# An antibody Fv against a bacterial DUF7668 domain

The binder, an antibody Fv, covers a face of β-strands and the adjoining loops on a bacterial DUF7668 domain-containing protein. Aromatic side chains lie exposed on this surface, with acidic ones around them. All structures here are computed, and every binding outcome is a prediction drawn from them, not a measurement.

Target sequence: MQRPSLDAAEADIIAFARAWVRFAAQHGLDEALGLIDRRDSDPPWSEAFVRAMSDDHFGDCQTCVITDPDAFSDLGVFAYRYNDDSGFAVDHDLAMNHQRSDFTAQFVFSKTPHGYAIYLEDIHVL

Starting design: VH: QVQLQQSGPELEKPGASVKISCKASGYISKYVLINWVKQSHGKSLEWIGLINIKLGFSSYNQKFRGKATLTVDKSSSTAYMDLLSLTSEDSAVYFCARSVSRRSGFDYWGSGTPVTVSS VL: DIELTQSPAIMSASPGEKVTMTCSASSSVSYIHWYQQKSGTSPKRWIYDTSKLDSGVPGRFSGSGSGNSYSLTISSVEAEDDATYYCQQANQAPITFGSGTKVEIK

Modelled complex:
């Protein structure tokens, strides 16, 4: 997966987030996490961690996994720009276990001299 | 209890600028967004944009780029909207409204700030 | 932009009648929110996430739909339901509203 350049349009930022969600659905969250960056302050992201969050929300959902977003034409996605011009945040709604869900993945795209550092900021239900 | 307190009515001449405030009370999580909505003549609602109070990111309706600027004062939990180069078409009631996710909608609204632009 | 078309623009009803209003989206969306606004006041969240009633909303209200077509139904209208109802999508930017359905109770 190719990261967006520092001069990429907002649409390219969104496209990367969607492509990452697709990759996670096809190859698993642990492999998808290898395509982006981690911070020491990040949650201990893993398939087990996300499954535990999903089970708490849906009850006993032992097969709950991220569903390929292309199975749904209308999953919500929004990009936000930081006012200090340090980068973008992106919310991408998730489908889980082949159905729509209340979960949203949040990404941060932080500018560096060499491109964007890209973090999975949160997966949450609100 | 969450409350959004908006600044009072504005009467301005064409070409002027105005700054409208929206103070959020209570605990402000990193998820809280302040949305701004224009209501013309008591009918249509138009989303202007939103800003995150704690993290300072925003998103604008393209129609309002160059017209509206959204800022925050994190220490007072106050969002601001500047309207520039006012015309009679900017006369409306402007609401701020809170959201915590796209699936929850706008759960609390301010009382609105009337702006009147007259020659 | 996702355009939301509300129908009807205005309706009259007598107390006890069932009313249904619709919100059609120009592109498929995952959910719609509904707001009630009485003359001279701020909108209030009424129904969110398609079908969830906000706190204090009477049980005679319901929301349903998917994709391009959503509805708000009042099973038996009461005088206090006299208001304008707006639908909203927040699936993608810009967030958009319908033009409203004004319900007049006779």
């Amino acid at each position: 997966m190719q990261r967006p350049s520092l001069d990429a349009a907002e649409a390219d930022i969104i496209a990367f987030a969607r492509a990452w969600v697709r990759f996670a659905a096809q190859h698993g969250l642990d492999e998808a996490l290898g395509l982006i960056d981690r911070r020491d302050s990040d949650p201990p992201w893993s398939e087990a961690f996300v499954r535990a969050m999903s089970d708490d929300h849906f009850g006993d959902c032992q097969t709950c996994v991220i569903t390929d977003p292309d199975a749904f034409s209308d999953l919500g996605v929004f990009a936000y720009r930081y006012n200090d011009d340090s980068g973008f945040a992106v919310d991408h709604d998730l489908a889980m276990n082949h159905q729509r869900s209340d979960f949203t993945a949040q990404f941060v795209f932080s500018k560096t001299p060499h491109g964007y550092a890209i973090y999975l900021e949160d997966i949450h239900v609100l | 209890q969450v409350q959004l307190q908006q600044s009072g009515p504005e009467l301005e001449k064409p070409g002027a600028s105005v700054k409208i405030s929206c103070k959020a009370s209570g605990y402000i999580s990193k998820y809280v967004l302040i949305n701004w909505v224009k209501q013309s003549h008591g009918k249509s609602l138009e989303w202007i944009g939103l800003i995150n109070i704690k993290l300072g990111f925003s998103s604008y309706n393209q129609k309002f780029r160059g017209k509206a600027t959204l800022t925050v004062d994190k220490s007072s939990s106050t969002a601001y909207m500047d309207l520039l180069s006012l015309t009679s078409e900017d006369s409306a009631v402007y609401f701020c409204a809170r959201s915590v996710s796209r699936r929850s909608g706008f759960d609390y609204w301010g009382s609105g700030t009337p702006v009147t632009v007259s020659s | 932009d996702i355009e939301l078309t509300q129908s009807p623009a205005i309706m009259s009803a007598s107390p006890g009648e069932k009313v249904t209003m619709t919100c059609s989206a120009s592109s498929s969306v995952s959910y719609i929110h509904w707001y009630q606004q009485k003359s001279g006041t701020s909108p209030k969240r009424w129904i969110y996430d398609t079908s969830k009633l906000d706190s204090g909303v009477p049980g005679r209200f319901s929301g349903s739909g998917s994709g391009n077509s959503y509805s708000l139904t009042i099973s038996s209208v009461e005088a206090e339901d006299d208001a304008t109802y707006y639908c909203q999508q927040a699936n993608q930017a810009p967030i958009t509203f319908g033009s409203g359905t004004k319900v007049e109770i006779k």

Numbering runs sequentially along each chain. Binder residues are marked heavy or light, and all others belong to the target. Each trial modifies the baseline, the best design up to that point.

## The rim and the acidic patches

Trial 1 combines heavy S58Q and light S30I, and its predicted binding falls far behind the baseline's. Heavy S58 pairs its backbone with the target's R81 and hydrogen-bonds to N83, while light S30 hydrogen-bonds to D74 and R100. Both small hydroxyl side chains give way to bulkier ones, but the variant cannot be placed reliably, so the cause is uncertain.

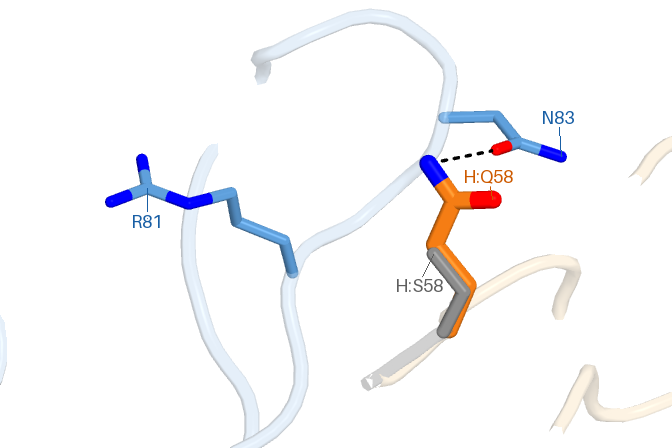
Heavy S58Q near the target's R81 and N83, with the old side chain gray, the new one orange and target residues blue. Here and below, any dashes link polar atoms that lie close in one sampled model; the description keeps to bonds found in a majority of the models.

In trial 2, adopting heavy S101D and R102M with light S28G and S30D would bring a large predicted loss of binding. No dependable model of the complex emerges. Methionine cannot reproduce the salt bridge from heavy R102 to the target's D93, glycine lacks the hydroxyl that light S28 offers D74, and light D30 could repel that same aspartate.

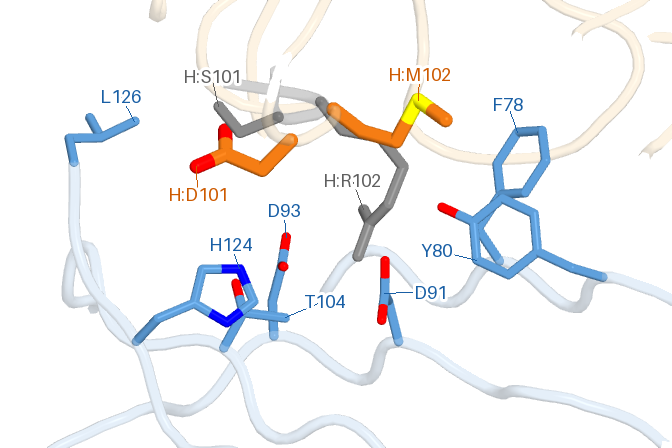
Heavy R102M and S101D with the target's F78, Y80, D91, D93, H124 and L126.

In trial 3, heavy F57Y and light N91K render the binder more potent in prediction, and both enter the baseline. Heavy Y57 keeps the phenylalanine's packing against the target's Y80, Y82 and A89 and adds a hydrogen bond to Q106. Light K91 trades a hydrogen bond to the D74 backbone for packing on D74 and L75, bringing positive charge to an acidic loop. Either substitution could account for the gain.

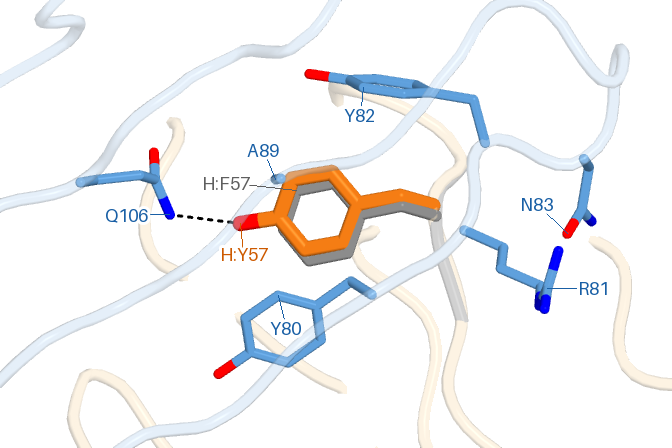
Heavy F57Y among the target's Y80, Y82, A89 and Q106.

Trial 4 introduces heavy R102I and R103E with light S28Y and I95Y, and modelled binding trails the baseline's by a wide margin. The two heavy-chain arginines form salt bridges with the target's D93 and D102, so removing one charge and reversing the other is plausibly costly. The tyrosines might also crowd D74 and F78, though no trustworthy pose is available to show it.

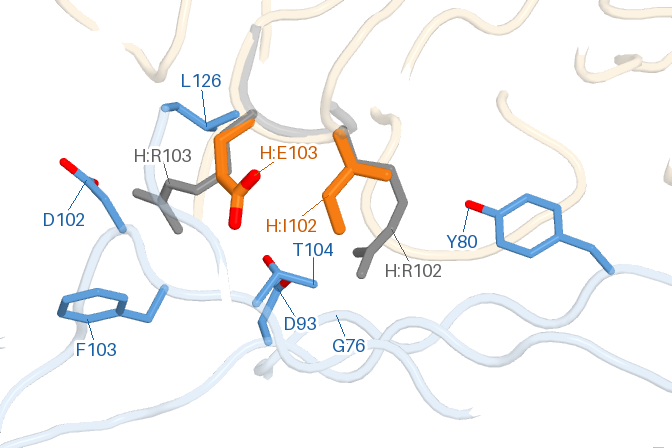
Heavy R102I and R103E, overlaid on the earlier design's pose, near the target's D93 and D102.

## CDR-H2 and the aromatic face

Trial 5 makes heavy L55M and G56E, for a predicted improvement in binding, and both are carried forward. Heavy M55 grazes the target's Y82, as leucine does, and now brushes E121. Heavy E56 keeps the glycine's backbone hydrogen bond with N83. These small differences do not explain the gain.

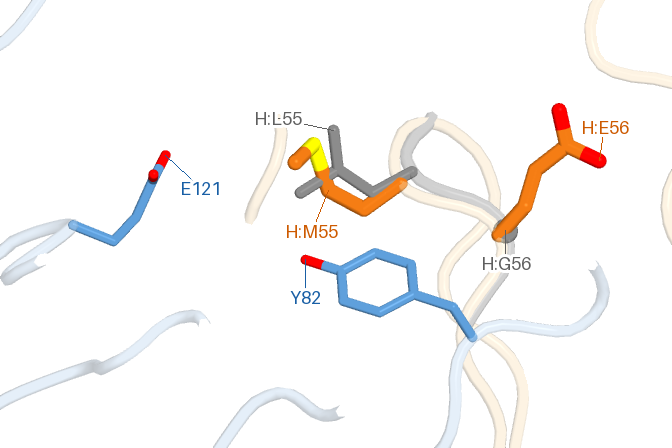
Heavy G56E and L55M near the target's Y82 and E121.

In trial 6, heavy E56N and Y57I make the binder far less potent by computation. Heavy N56 adds contacts with the target's N83, but heavy I57 packs on R81 in place of A89, retaining Y80 and Y82. Heavy K30 also loses its salt bridge to E121. A short, branched side chain may cover this surface less well than a flat ring.

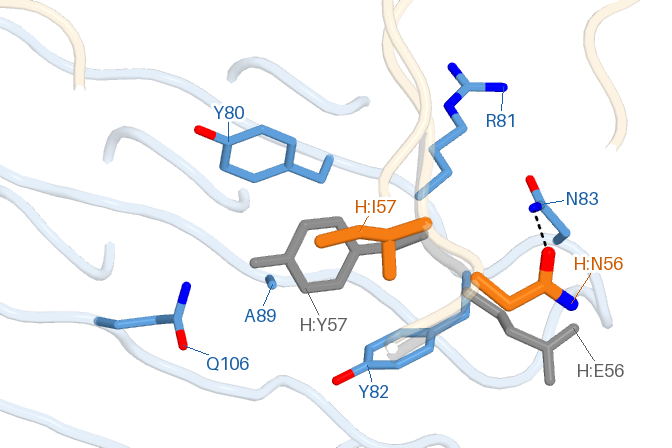
Heavy Y57I and E56N with the target's Y80, R81, Y82, N83 and A89.

Trial 7 joins heavy Y31L, L50R and M55D with light S28A, and predicted binding drops far below the baseline's. Heavy L31 still touches the target's H124 but gives up the tyrosine's hydrogen bond and packing with D122. Heavy R50 gains a hydrogen bond to Y80 yet leaves F78, and light A28 cannot hydrogen-bond to D74. The damage may be cumulative.

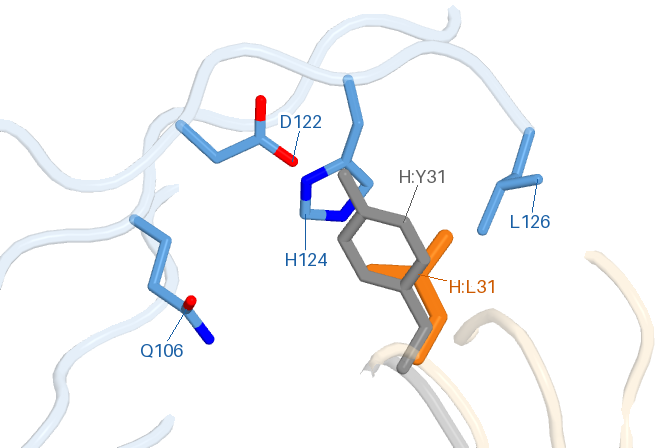
Heavy Y31L beside the target's D122, H124 and L126.

## CDR-H3 and the surrounding loops

With heavy R102V and light S30T, trial 8 would leave predicted binding about where it is, and the baseline stands. Heavy V102 still packs on the target's F78 but forfeits the arginine's salt bridges, which by now reach both D91 and D93. Heavy R103 takes up the bridge to D93, which probably compensates. Light T30 retains the hydrogen bond to the D74 backbone.

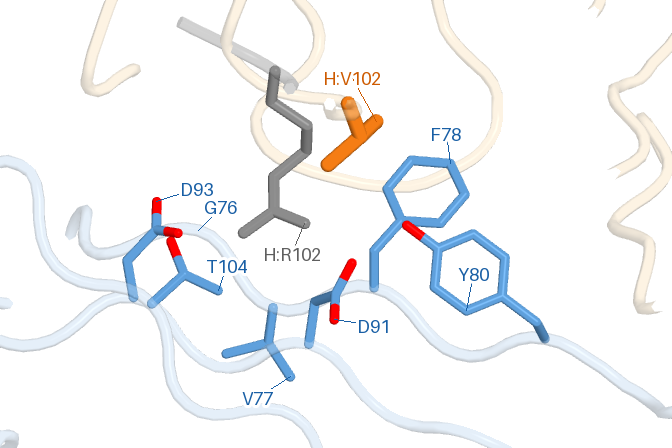
Heavy R102V with the target's F78, Y80, D91 and D93.

In trial 9, heavy S58P and S59D render the binder much less potent in prediction, with no reliable pose. Proline lacks the amide hydrogen used in backbone pairing and may disrupt the link to the target's R81. Aspartate puts a charge where heavy S59 rests against the nonpolar F78.

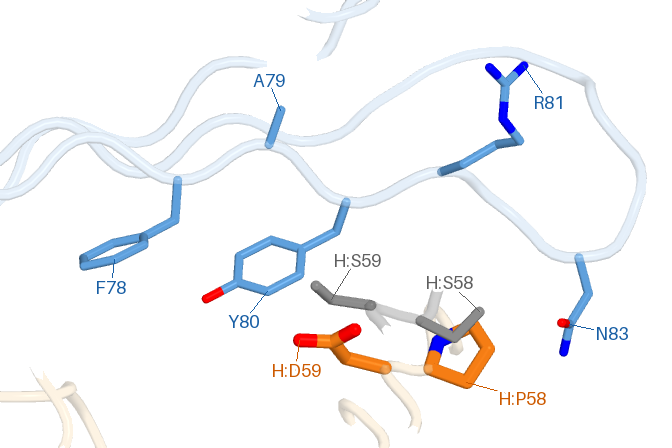
Heavy S58P and S59D along the target's F78, A79, Y80, R81 and N83.

Trial 10 brings heavy L33F, V100D and S101D with light D54E. Its computed binding surpasses the baseline's, and all four are kept. Heavy F33 packs on the target's Y80, which leucine only skims, and heavy D101 adds a hydrogen bond to H124 while staying against L126. Heavy D100 and light E54 make no lasting contact. Heavy R103 exchanges its salt bridge with D102 for hydrogen bonds to that residue's backbone and to T104. The added packing is a plausible contributor, but no substitution is tested alone.

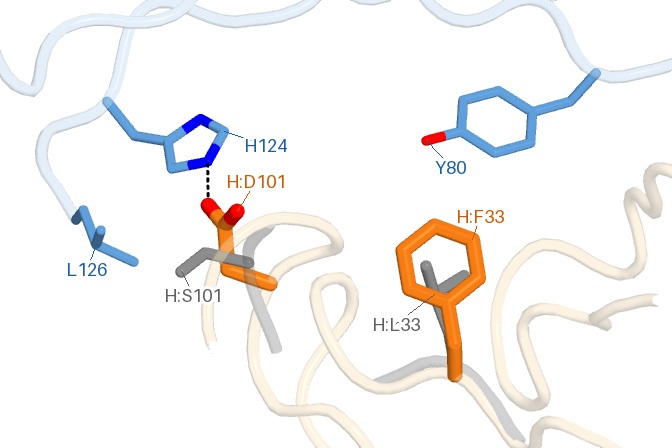
Heavy S101D and L33F with the target's Y80, H124 and L126.

In trial 11, taking on heavy F33V, Y57I and R103P with light Q92S would mean a steep loss of predicted binding. Heavy V33 no longer reaches the target's Y80, heavy I57 lets go of A89 and Q106, and heavy P103 abandons D102, T104 and L126. Light S92 is as peripheral as the glutamine, so the heavy-chain changes are the likelier cause.

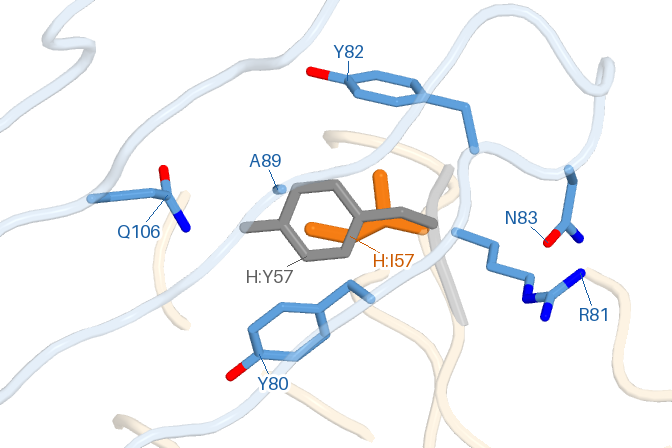
Heavy Y57I against the target's Y80, Y82, A89 and Q106.

In trial 12, heavy D101T and light K91T leave the binder about equally potent in the model, and neither is adopted. Heavy T101 stays on the target's L126 without the hydrogen bond to H124, and light T91 only brushes D74 and G76, where lysine packs. The lost contacts appear dispensable in this setting.

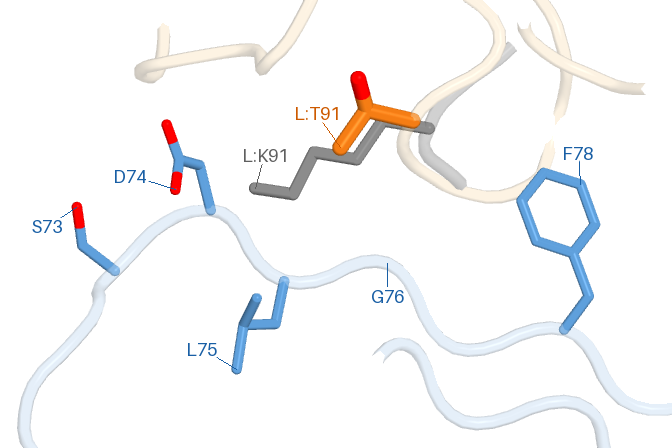
Light K91T beside the target's D74, L75, G76 and F78.

## The strand pairing and its neighbors

Trial 13 combines heavy Y31P, L50V, S58A and R102Q, and expected binding lags far behind the baseline's. Heavy P31 loses the target's D122 and H124, heavy V50 loses F78, and heavy A58 keeps its backbone pairing but not the bond to N83. Heavy Q102 drops the bridges to D91 and D93, and this time heavy R103 forms no replacement. With so much removed, no single cause can be assigned.

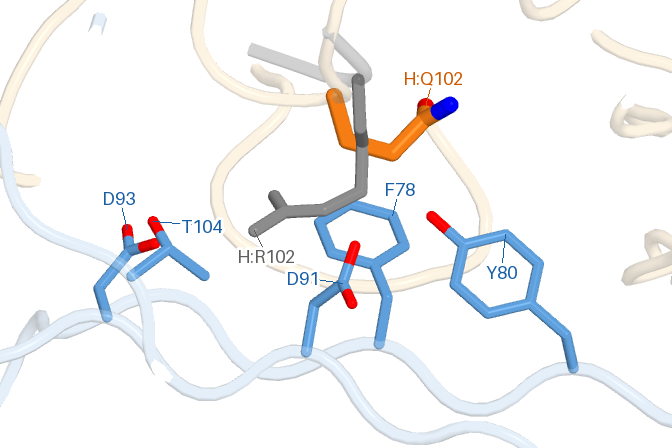
Heavy R102Q with the target's F78, Y80, D91 and D93.

In trial 14, heavy I51T and S58W would cost predicted binding. Heavy W58 preserves the backbone pairing with the target's R81 and packs on R81 and N83, but loses the serine's hydrogen bond to N83. The heavy L70 backbone also releases N83, and heavy W47 and L50 come away from F78. Heavy T51 gives up only a glancing contact, so the bulky ring may be unsettling the fit.

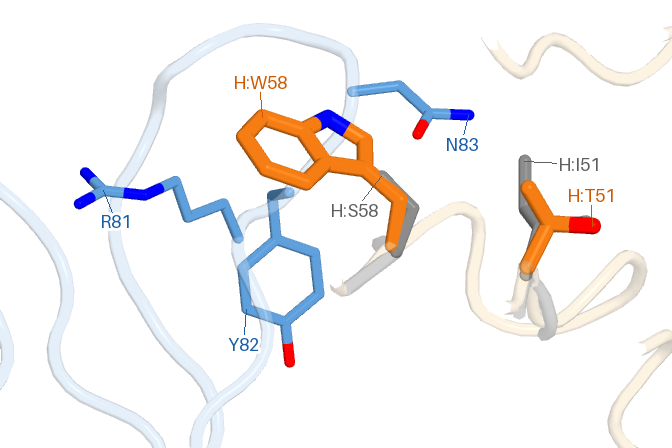
Heavy S58W and I51T near the target's R81, Y82 and N83.

In trial 15, heavy Y57F and light K91T render the binder neither clearly more nor less potent in prediction, so the baseline holds. Heavy F57 loses the hydrogen bond to the target's Q106 but still packs on Y80, Y82 and A89, while light T91 packs on D74 without G76. The ring at heavy 57 appears to matter more than its hydroxyl.

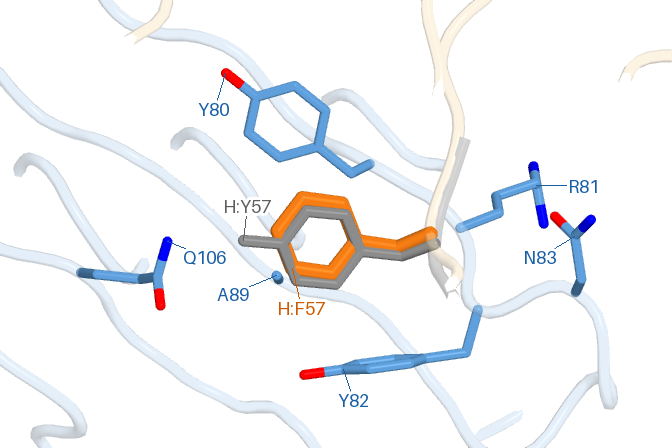
Heavy Y57F with the target's Y80, Y82, A89 and Q106.

Trial 16 pairs heavy Y57V with light S30D, and its modelled binding trails the baseline's. Like isoleucine, heavy V57 touches the target's R81 but misses A89 and Q106. Light D30 loses the hydrogen bond to the D74 backbone and merely grazes R100. Either loss could contribute.

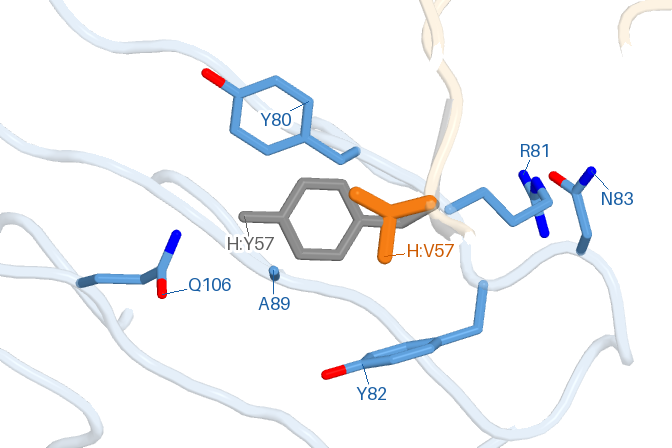
Heavy Y57V with the target's Y80, R81, Y82, A89 and Q106.

## The whole interface

The best design is the one from trial 10. It carries heavy L33F, L55M, G56E, F57Y, V100D and S101D with light D54E and N91K. Its interface is modelled with confidence, and it is predicted to bind far better than the starting design.

Final design: VH: QVQLQQSGPELEKPGASVKISCKASGYISKYVFINWVKQSHGKSLEWIGLINIKMEYSSYNQKFRGKATLTVDKSSSTAYMDLLSLTSEDSAVYFCARSDDRRSGFDYWGSGTPVTVSS VL: DIELTQSPAIMSASPGEKVTMTCSASSSVSYIHWYQQKSGTSPKRWIYDTSKLESGVPGRFSGSGSGNSYSLTISSVEAEDDATYYCQQAKQAPITFGSGTKVEIK

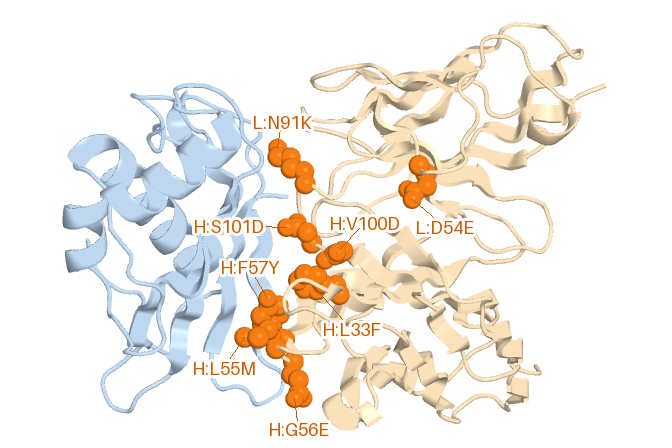
The final complex, with the target pale blue, the binder pale orange and side chains that differ from the start as orange spheres.

Because substitutions come in groups, the lessons for single positions are inferences. The predictions favor covering the target's aromatic face, with tyrosine or phenylalanine at heavy 57 against Y80, Y82 and A89, phenylalanine at heavy 33 on Y80, and nonpolar side chains such as heavy L50 and light I95 around F78. Around that core, they favor serine at heavy 58 to pair with R81 and bond to N83, tyrosine at heavy 31 for D122 and H124, an arginine at heavy 102 or 103 within reach of D93, and small hydroxyl side chains at light 28 and 30 beside D74. Heavy 101 and light 91 tolerate threonine.

The changes to avoid are those seen only in variants predicted to bind less well: branched aliphatic side chains at heavy 57, replacement of heavy S58 or Y31, aspartate at light 30, and removal of both CDR-H3 arginines.